Researcher: This site on a TetR family transcriptional regulator from Thermomonosporaceae mixes greasy side chains with charged ones, so a binder has to cover the former without stranding the latter. Ours is a 63-residue minibinder.

The target is: MQHYFPTKDEMLLHAFAHVSSSIRSRIDERIRAGAEHRRPISRVLAEALAQFLPLDAERRAEYRVSRAFAGRALDSPALAEIDAATARARLDELAQAVRNGKECGEVAEEVDPRPAAVRLASVTEGLALQVYRAPGELDETALAIIEAELAVVFTGECRQYAPRAARAGR

The starting binder is: MSEEERSLEERLRAFGWLFTRYGLTDPDILDALLAFVAAGDNPEQEEAAIKRMDALIEKYERR

The predicted pose of the binder on its target:
């Protein structure tokens, strides 16, 4: 008889799905607001990546669940498949954002979107651990590093200027 | 009060729904979930985690 009873893995997956949905909802809102206000892609990405940092009590709870899921995935093939699919989807979205930046001029044509996405995701994951380890000590530093990493990729300006399109060097 | 005793599956499922509503804001709920996962095959730790979950289900069902 297969597991028709909740297992530890099923309970953890349920929690992970809830956390993932919560993070996704906050990212979607920032994307929507960014489009409404014609914000640079780099600014929207900085806010989106920050949603993965455990900067307050609820984000710390999300990090704990996500970290427990990733750890369990090392020993559970079913959870490993889900973890890998989740990671792939995140990388695809980041790579697409970089491609969008190439279309609008924020990102140079020679930038390869996939390696850039992997670098951004990897730095964010490492910063999340650092913030978690040292609550309240590295919050501003972590955000500044995300912005600095985005600035390496997003070196230009979108061809679409604000209504007062007089200044590029604000 | 005098409902049929729920099976373990039903209680764990009820706890899952409780996590959806409160798991990110009530540290007791998150701690109980993670203790259950961390218990692995240890029967004493598993039993303790389940008791914590049951107490939390009862607490919130009274609300």
């Amino acid at each position: 008889m297969q597991h028709y009873f909740p297992t530890k893995d099923e309970m953890l997956l349920h929690a992970f799905a809830h956390v993932s949905s919560s993070i996704r909802s906050r990212i979607d809102e920032r994307i929507r607001a960014g489009a409404e206000h014609r914000r640079p892609i780099s600014r929207v990405l900085a806010e989106a990546l920050a949603q993965f940092l455990p900067l307050d009590a609820e984000r710390r709870a999300e990090y704990r669940v996500s970290r427990a899921f990733a750890g369990r995935a090392l020993d559970s093939p079913a959870l490993a498949e889900i973890d890998a699919a989740t990671a792939r989807a995140r990388l695809d979205e980041l790579a697409q954002a970089v491609r969008n930046g190439k279309e609008c001029g924020e990102v140079a044509e020679e930038v390869d979107p996939r390696p850039a996405a992997v670098r951004l995701a990897s730095v964010t994951e490492g910063l999340a651990l650092q913030v978690y380890r040292a609550p309240g000590e590295l919050d501003e530093t972590a955000l500044a590093i995300i912005e600095a990493e985005l600035a390496v990729v997003f070196t230009g300006e979108c061809r679409q200027y604000a209504p007062r399109a007089a200044r590029a060097g604000r | 009060m005098s409902e049929e005793e729920r099976s373990l599956e039903e209680r764990l499922r009820a706890f899952g729904w409780l996590f959806t509503r409160y798991g990110l804001t009530d540290p007791d709920i998150l701690d109980a979930l993670l203790a259950f996962v961390a218990a692995g095959d240890n029967p004493e730790q598993e039993e303790a985690a389940i008791k914590r979950m049951d107490a939390l289900i009862e607490k919130y069902e009274r609300r």

How do they fit together?

Modeller: Every structure and outcome here is a computed view of the interface, with no laboratory measurement behind it. The binder's first helix lies along target Tyr4, Phe5, Met11, His14 and His18. Its second helix reaches target Met11, Leu12 and Arg64. Binder Asp31 forms a salt bridge with target Arg64, and Glu46, on the third helix, forms one with target Lys8.

Researcher: The first trial changes binder Leu30 to Met and Glu46 to Lys. What happens to binding?

Modeller: Predicted binding falls sharply, and no reliable pose emerges. Leu30 normally rests against target Ala61 and Arg64. Lys46 would put a positive charge where an acid pairs with target Lys8, so repulsion is plausible, though Met30 may contribute.

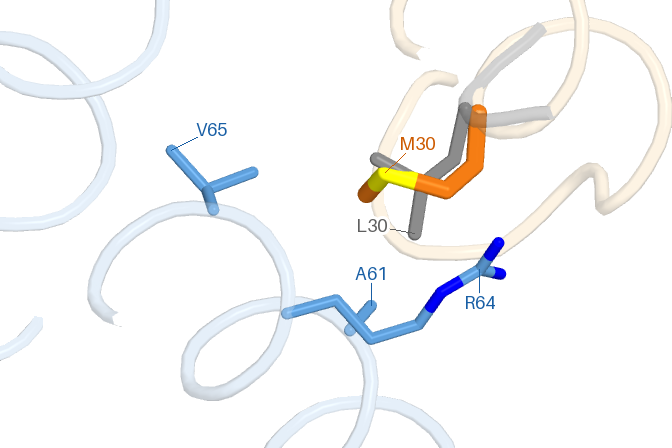
Leu30 to Met near target Ala61, Arg64 and Val65, with the old side chain gray, the new one orange and target residues blue. Dashes in these pictures mark polar contacts in a single prediction; the text goes by what most predictions agree on, which may be fewer bonds.

Researcher: Is the binder better or worse with Glu9 to Ser, Phe15 to Asp, Leu24 to Ile and Leu33 to Gln?

Modeller: Much worse in the prediction, which cannot place it with confidence. Binder Phe15 and Leu33 both cover target Met11, and polar replacements probably suit that greasy side chain poorly. The effects of Ser9 and Ile24 cannot be separated out.

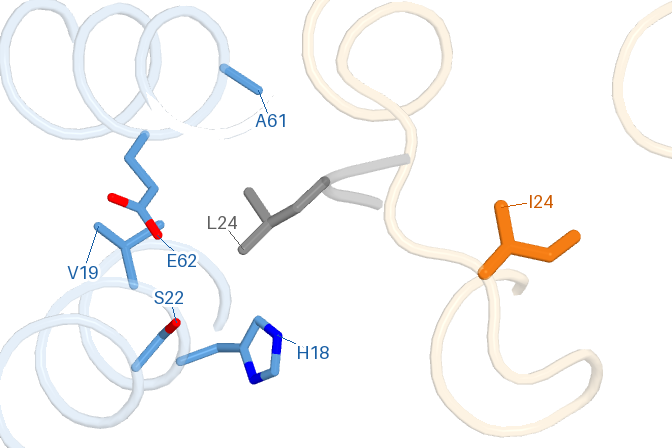
Leu24 to Ile, laid onto the earlier pose, near target His18, Ala61 and Glu62.

Researcher: Do Glu9 to Asp and Leu34 to Met improve affinity?

Modeller: No, predicted affinity is about equal, so neither is kept. The shorter Asp9 gives up packing against target Tyr4, Phe5 and Pro6, while Met34 extends from target Arg64 to Val65 and Ala68. These may offset each other, or both may matter little.

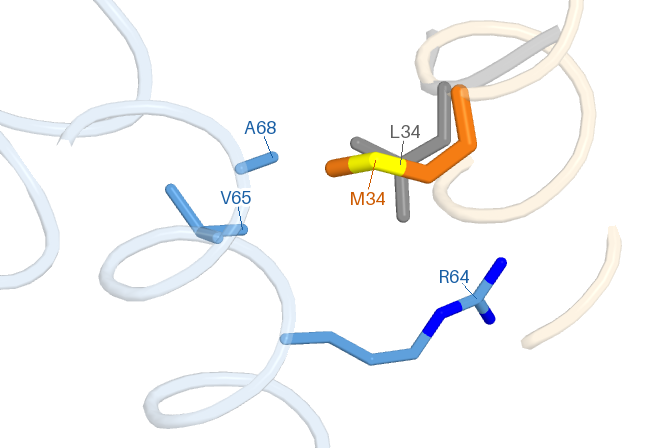
Leu34 to Met beside target Arg64, Val65 and Ala68.

Researcher: Take Glu9 to Leu, Leu34 to Gln, Phe36 to Ala and Glu46 to Ile. How does binding respond?

Modeller: It is predicted to drop steeply, with no trustworthy pose. Ala36 removes the ring that lies against target Lys8 and Met11, and Ile46 cannot pair with that lysine's charge. Both are plausible causes among the four replacements.

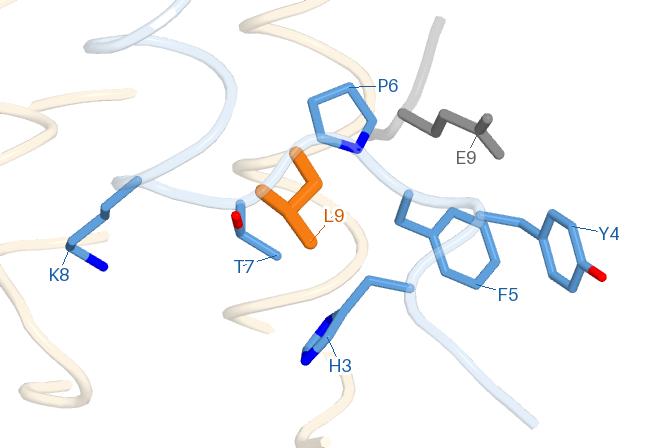
Glu9 to Leu, laid onto the earlier pose, near target Tyr4, Phe5 and Pro6.

Researcher: How do Glu9 to Gln and Gly40 to Leu compare with the running best?

Modeller: Worse; modelled binding drops. Gln9 no longer holds against target Tyr4, Phe5 and Pro6, while Leu40 retains the binder loop's backbone hydrogen bond to target Lys8. Losing the acid or the glycine's flexibility could be responsible.

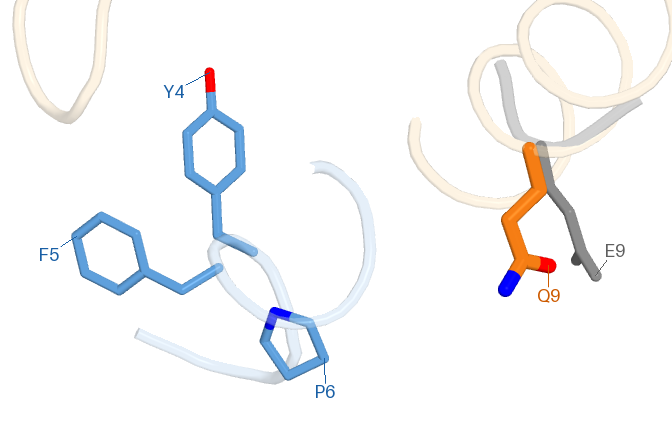
Glu9 to Gln near target Tyr4, Phe5 and Pro6.

Researcher: Do Thr25 to Lys and Leu30 to Val give better affinity?

Modeller: Yes, predicted affinity improves, and this becomes the running best. The smaller Val30 sits against target Arg64 and Val65 instead of Ala61 and Arg64, and binder Phe19 now reaches Val65 too, suggesting a closer fit. Lys25 only grazes target Glu58, where the threonine made firmer contact, although their opposite charges might help.

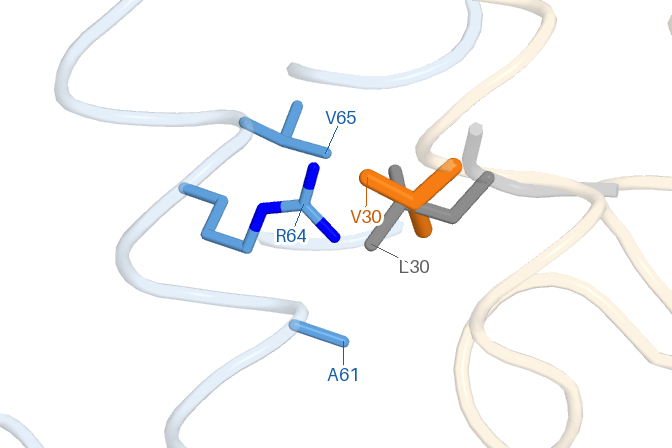
Leu30 to Val among target Ala61, Arg64 and Val65.

Researcher: What happens with Leu12 to Pro, Pro27 to Gly, Gly40 to Leu and Glu46 to Gln?

Modeller: Predicted binding decreases greatly. Binder Pro12 still touches target Met11, but proline tends to disrupt a helix. Gly27 loses a marginal contact with target Arg64, and both the hydrogen bond from position 40 and the salt bridge from position 46 to target Lys8 disappear.

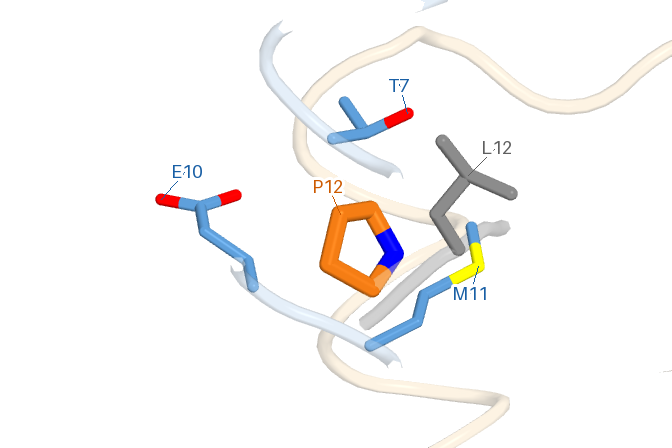
Leu12 to Pro near target Thr7, Glu10 and Met11, with the old binder laid onto the new pose.

Researcher: Better or worse with Gly16 to Phe and Phe36 to Tyr?

Modeller: Neither; the prediction is about the same, and the running best stands. Phe16 trades a backbone hydrogen bond to target His14 for packing across Phe5, Met11, His14 and Ala15. Tyr36 keeps the old ring's contacts. However, binder Phe15 leaves target Met11, Thr20 loses its hydrogen bond to His14, and Leu24 leaves His18, which may cancel the gain.

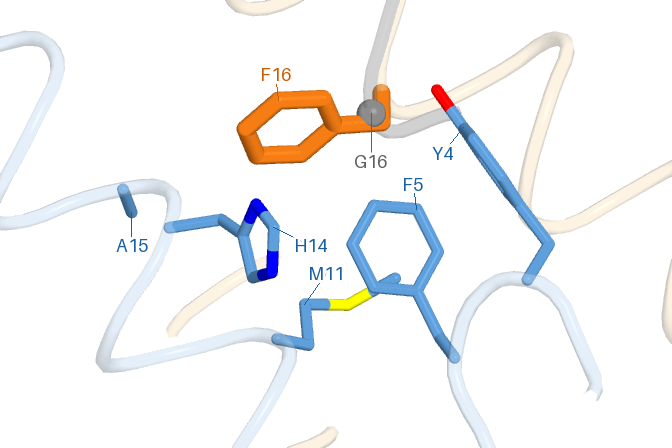
Gly16 to Phe among target Phe5, Met11, His14 and Ala15.

Researcher: Does affinity rise with Thr20 to Val and Phe36 to Tyr?

Modeller: No, computed affinity is about level, and neither is carried forward. Val20 swaps the hydrogen bond to target His14 for packing against His14 and His18, so that hydroxyl seems dispensable. Tyr36 again lies on target Lys8 and Met11.

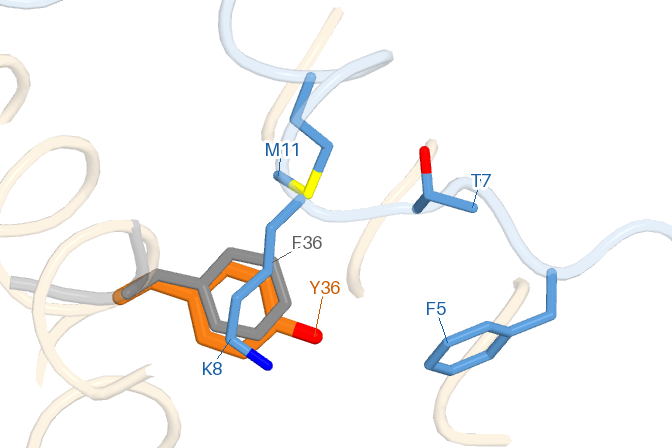
Phe36 to Tyr beside target Lys8 and Met11.

Researcher: Consider Glu9 to His, Asp31 to Gly, Leu33 to Phe and Glu46 to Gln. What does binding do?

Modeller: It falls a long way in the prediction. Gly31 and Gln46 give up the salt bridges to target Arg64 and Lys8, and His9 only brushes target Tyr4. Phe33 spreads from target Met11 onto Leu12 and Ala15, but that apparently cannot compensate.

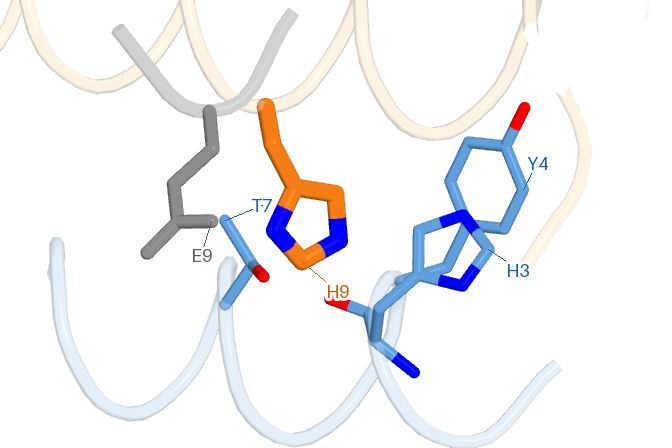
Glu9 to His near target His3, Tyr4 and Thr7.

Researcher: Where do Arg13 to Glu, Gly16 to Phe, Leu24 to Gly and Phe36 to Tyr stand against the running best?

Modeller: Ahead; predicted binding improves, and all four join the running best. Phe16 again spans target Phe5, Met11, His14 and Ala15, with Tyr36 on Lys8 and Met11. That pair made little difference before, so the gain appears to need Glu13, Gly24 or both. Glu13 only skims target Tyr4 and Phe5, and Gly24 sheds the leucine's packing on target His18, Ala61 and Glu62. Less bulk may let the helix settle, but the contacts don't establish that.

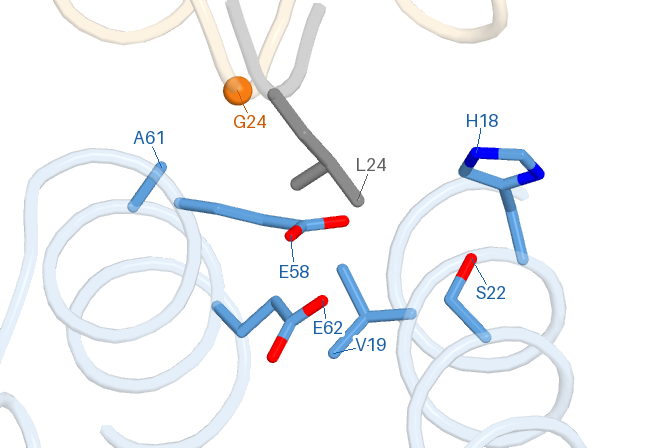
Leu24 to Gly near target His18, Glu58, Ala61 and Glu62.

Researcher: Is affinity higher with Glu9 to Tyr and Glu46 to Tyr?

Modeller: No, it is predicted to be far poorer. Tyr9 loses touch with target Tyr4. Tyr46 still lies against target Lys8 but forms no salt bridge, which suggests that packing is a poor substitute for charge there.

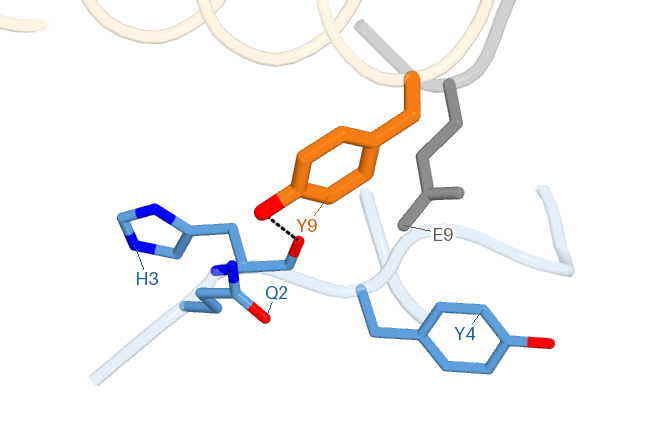
Glu9 to Tyr near target Gln2, His3 and Tyr4.

Researcher: What do Glu13 to Arg and Phe16 to Arg do to binding?

Modeller: Modelled binding decreases sharply. Arg13 makes no lasting contact. Arg16 reaches target Met11 and His14 but abandons Phe5 and Ala15, and binder Met53 loses target Met11. A charged side chain probably sits badly on this largely nonpolar patch.

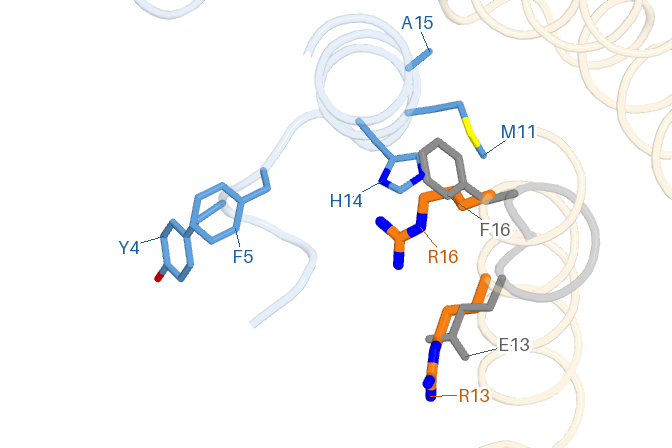
Phe16 to Arg and Glu13 to Arg near target Phe5, Met11, His14 and Ala15.

Researcher: Better or worse with Leu12 to Ala, Gly23 to Asp, Leu34 to Tyr and Tyr36 to Lys?

Modeller: Far worse by prediction, with no dependable pose. Ala12 offers less cover for target Met11, and Lys36 would bring like charge beside target Lys8. Asp23 and Tyr34 could also crowd the target helix bearing Ala61 and Arg64.

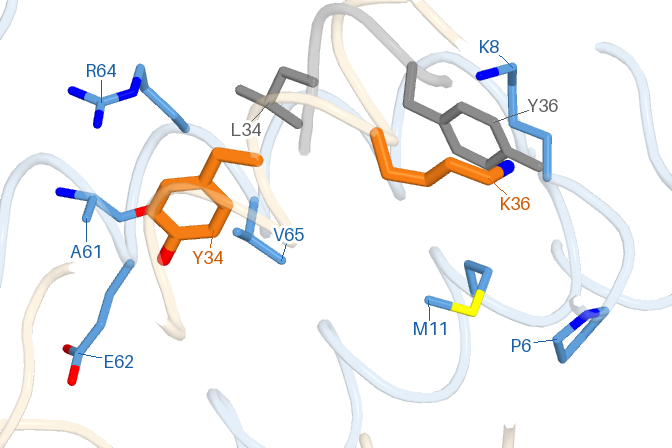
Leu34 to Tyr and Tyr36 to Lys, with target Lys8, Met11, Arg64 and Val65.

Researcher: Do Glu9 to Met and Tyr36 to Gln raise affinity?

Modeller: No, predicted affinity is much poorer. Met9 keeps target Tyr4, and Gln36 touches Met11 and hydrogen-bonds to Lys8. Yet binder Phe16 slips off target Met11, while Gly40 loses its hydrogen bond and Glu46 its packing against Lys8. The ring at 36 may support its neighbours' contacts.

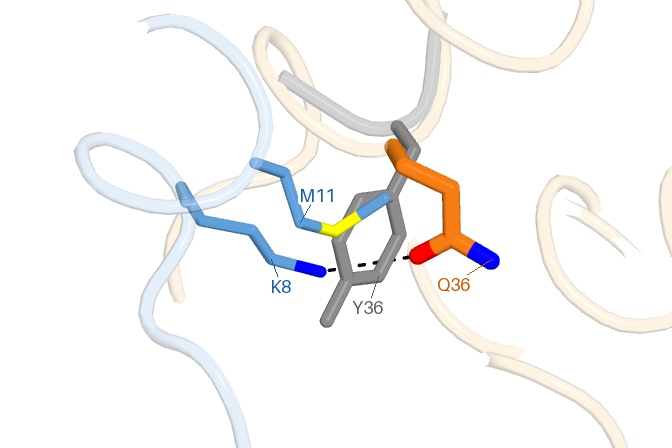
Tyr36 to Gln beside target Lys8 and Met11.

Researcher: Suppose Glu9 goes to Leu, Glu13 to Arg, Leu34 to Phe and Tyr36 to Ala. What happens?

Modeller: Predicted binding plunges, and the pose becomes uncertain. Ala36 again strips the ring from target Lys8 and Met11. The binder also loses two acids near target Tyr4 and gains bulk near Arg64, so no single cause can be assigned.

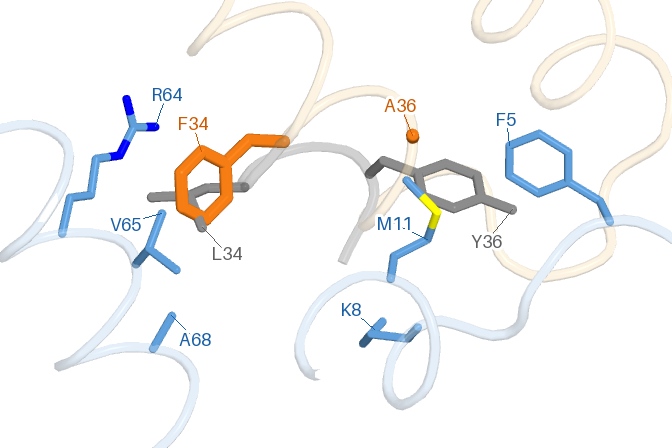
Leu34 to Phe and Tyr36 to Ala, with target Lys8, Met11, Arg64 and Ala68.

Researcher: How does the binder fare with Glu13 to Gln, Phe16 to Thr, Ala39 to Asp and Glu46 to Gln?

Modeller: Much worse than the running best, as computed. Thr16 retains only target His14 from the ring's broad footprint, Gln13 just grazes target Pro6, and Gln46 reduces the salt bridge with target Lys8 to a hydrogen bond. Asp39 gains a salt bridge to target Arg72, apparently too little in return.

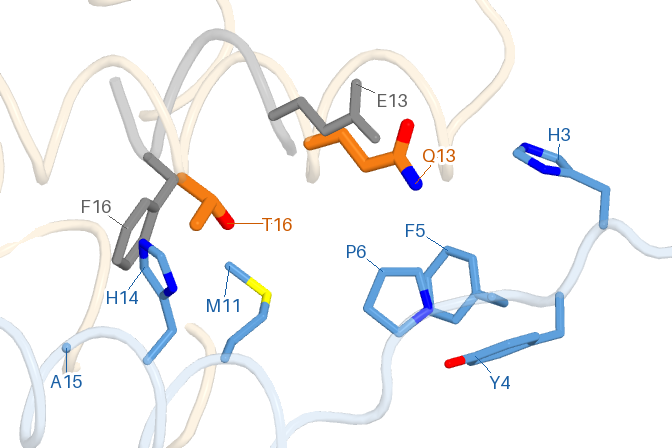
Phe16 to Thr and Glu13 to Gln near target Phe5, Pro6, Met11 and His14.

Researcher: Is affinity better with Glu9 to Gln and Tyr36 to Gln?

Modeller: No, far poorer in the prediction. Gln9 stays against target Tyr4, but Gln36 leaves target Lys8, and binder Phe16 and Met53 both lose target Met11. This resembles the earlier Gln36 trial and points toward the missing ring, although both trials also remove Glu9.

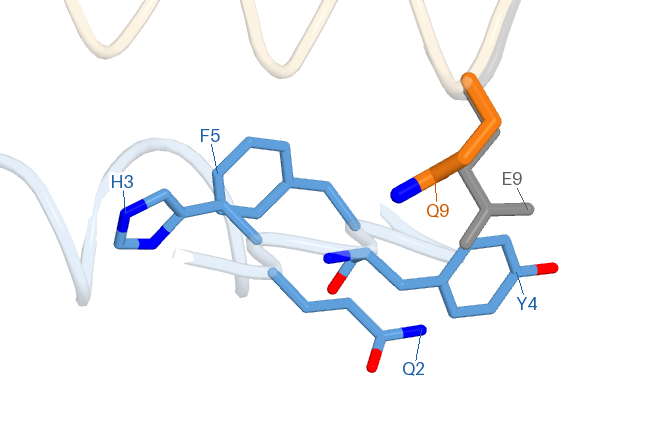
Glu9 to Gln near target His3, Tyr4 and Phe5.

Researcher: And what happens to binding with Leu12 to Pro and Val37 to Tyr?

Modeller: A large decrease is predicted. Binder Pro12 shifts from target Met11 to Phe5, and Phe16 loses target Ala15, consistent with a disturbed helix. Tyr37 reaches beyond target Leu12 to Lys8 and Arg72, but its bulk might also displace neighbours.

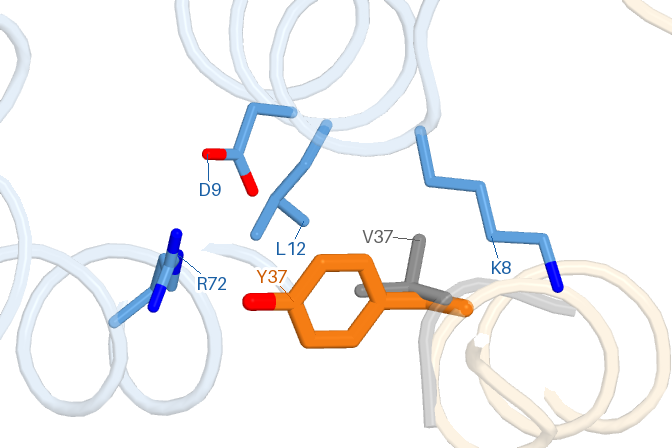
Val37 to Tyr among target Lys8, Leu12 and Arg72.

Researcher: Which design comes out best overall?

Modeller: The one carrying Arg13 to Glu, Gly16 to Phe, Leu24 to Gly, Thr25 to Lys, Leu30 to Val and Phe36 to Tyr. It is predicted to bind far better than the start, with a confidently modelled interface.

Its sequence is: MSEEERSLEERLEAFFWLFTRYGGKDPDIVDALLAYVAAGDNPEQEEAAIKRMDALIEKYERR

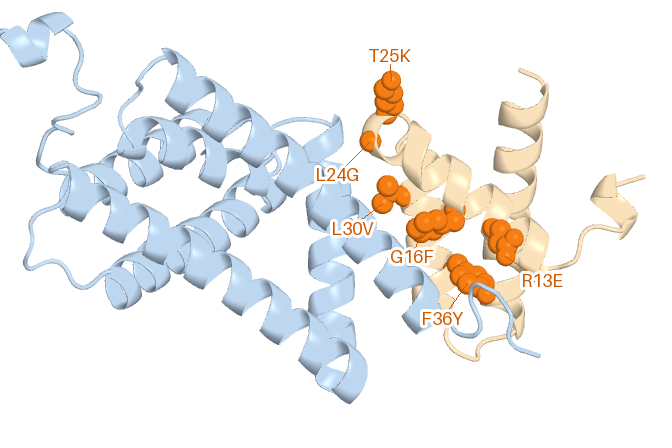
The final complex, with the target pale blue, the binder pale orange and side chains that differ from the start as orange spheres.

Researcher: So what does this target want from a binder?

Modeller: The predictions favor a nonpolar cover over target Met11, supplied by binder Leu12, Phe15, Phe16, Leu33, Met53 and an aromatic ring at 36, either Phe or Tyr. Binder Phe19, Val30, Leu34 and Val37 extend that cover toward target Ala15, Val65, Ala68 and Leu12. Around it, they favor acids at 46 and 31 for target Lys8 and Arg64, an acid at 9, and glycine in the loop at 40. Phe16 does best alongside Glu13 and Gly24, and Val30 comes with Lys25.

Because the replacements come in groups, individual roles remain inferences. Still, the predictions argue against proline at 12, polar or charged side chains over target Met11, losing the ring at 36, and neutralizing or reversing the charge at 46.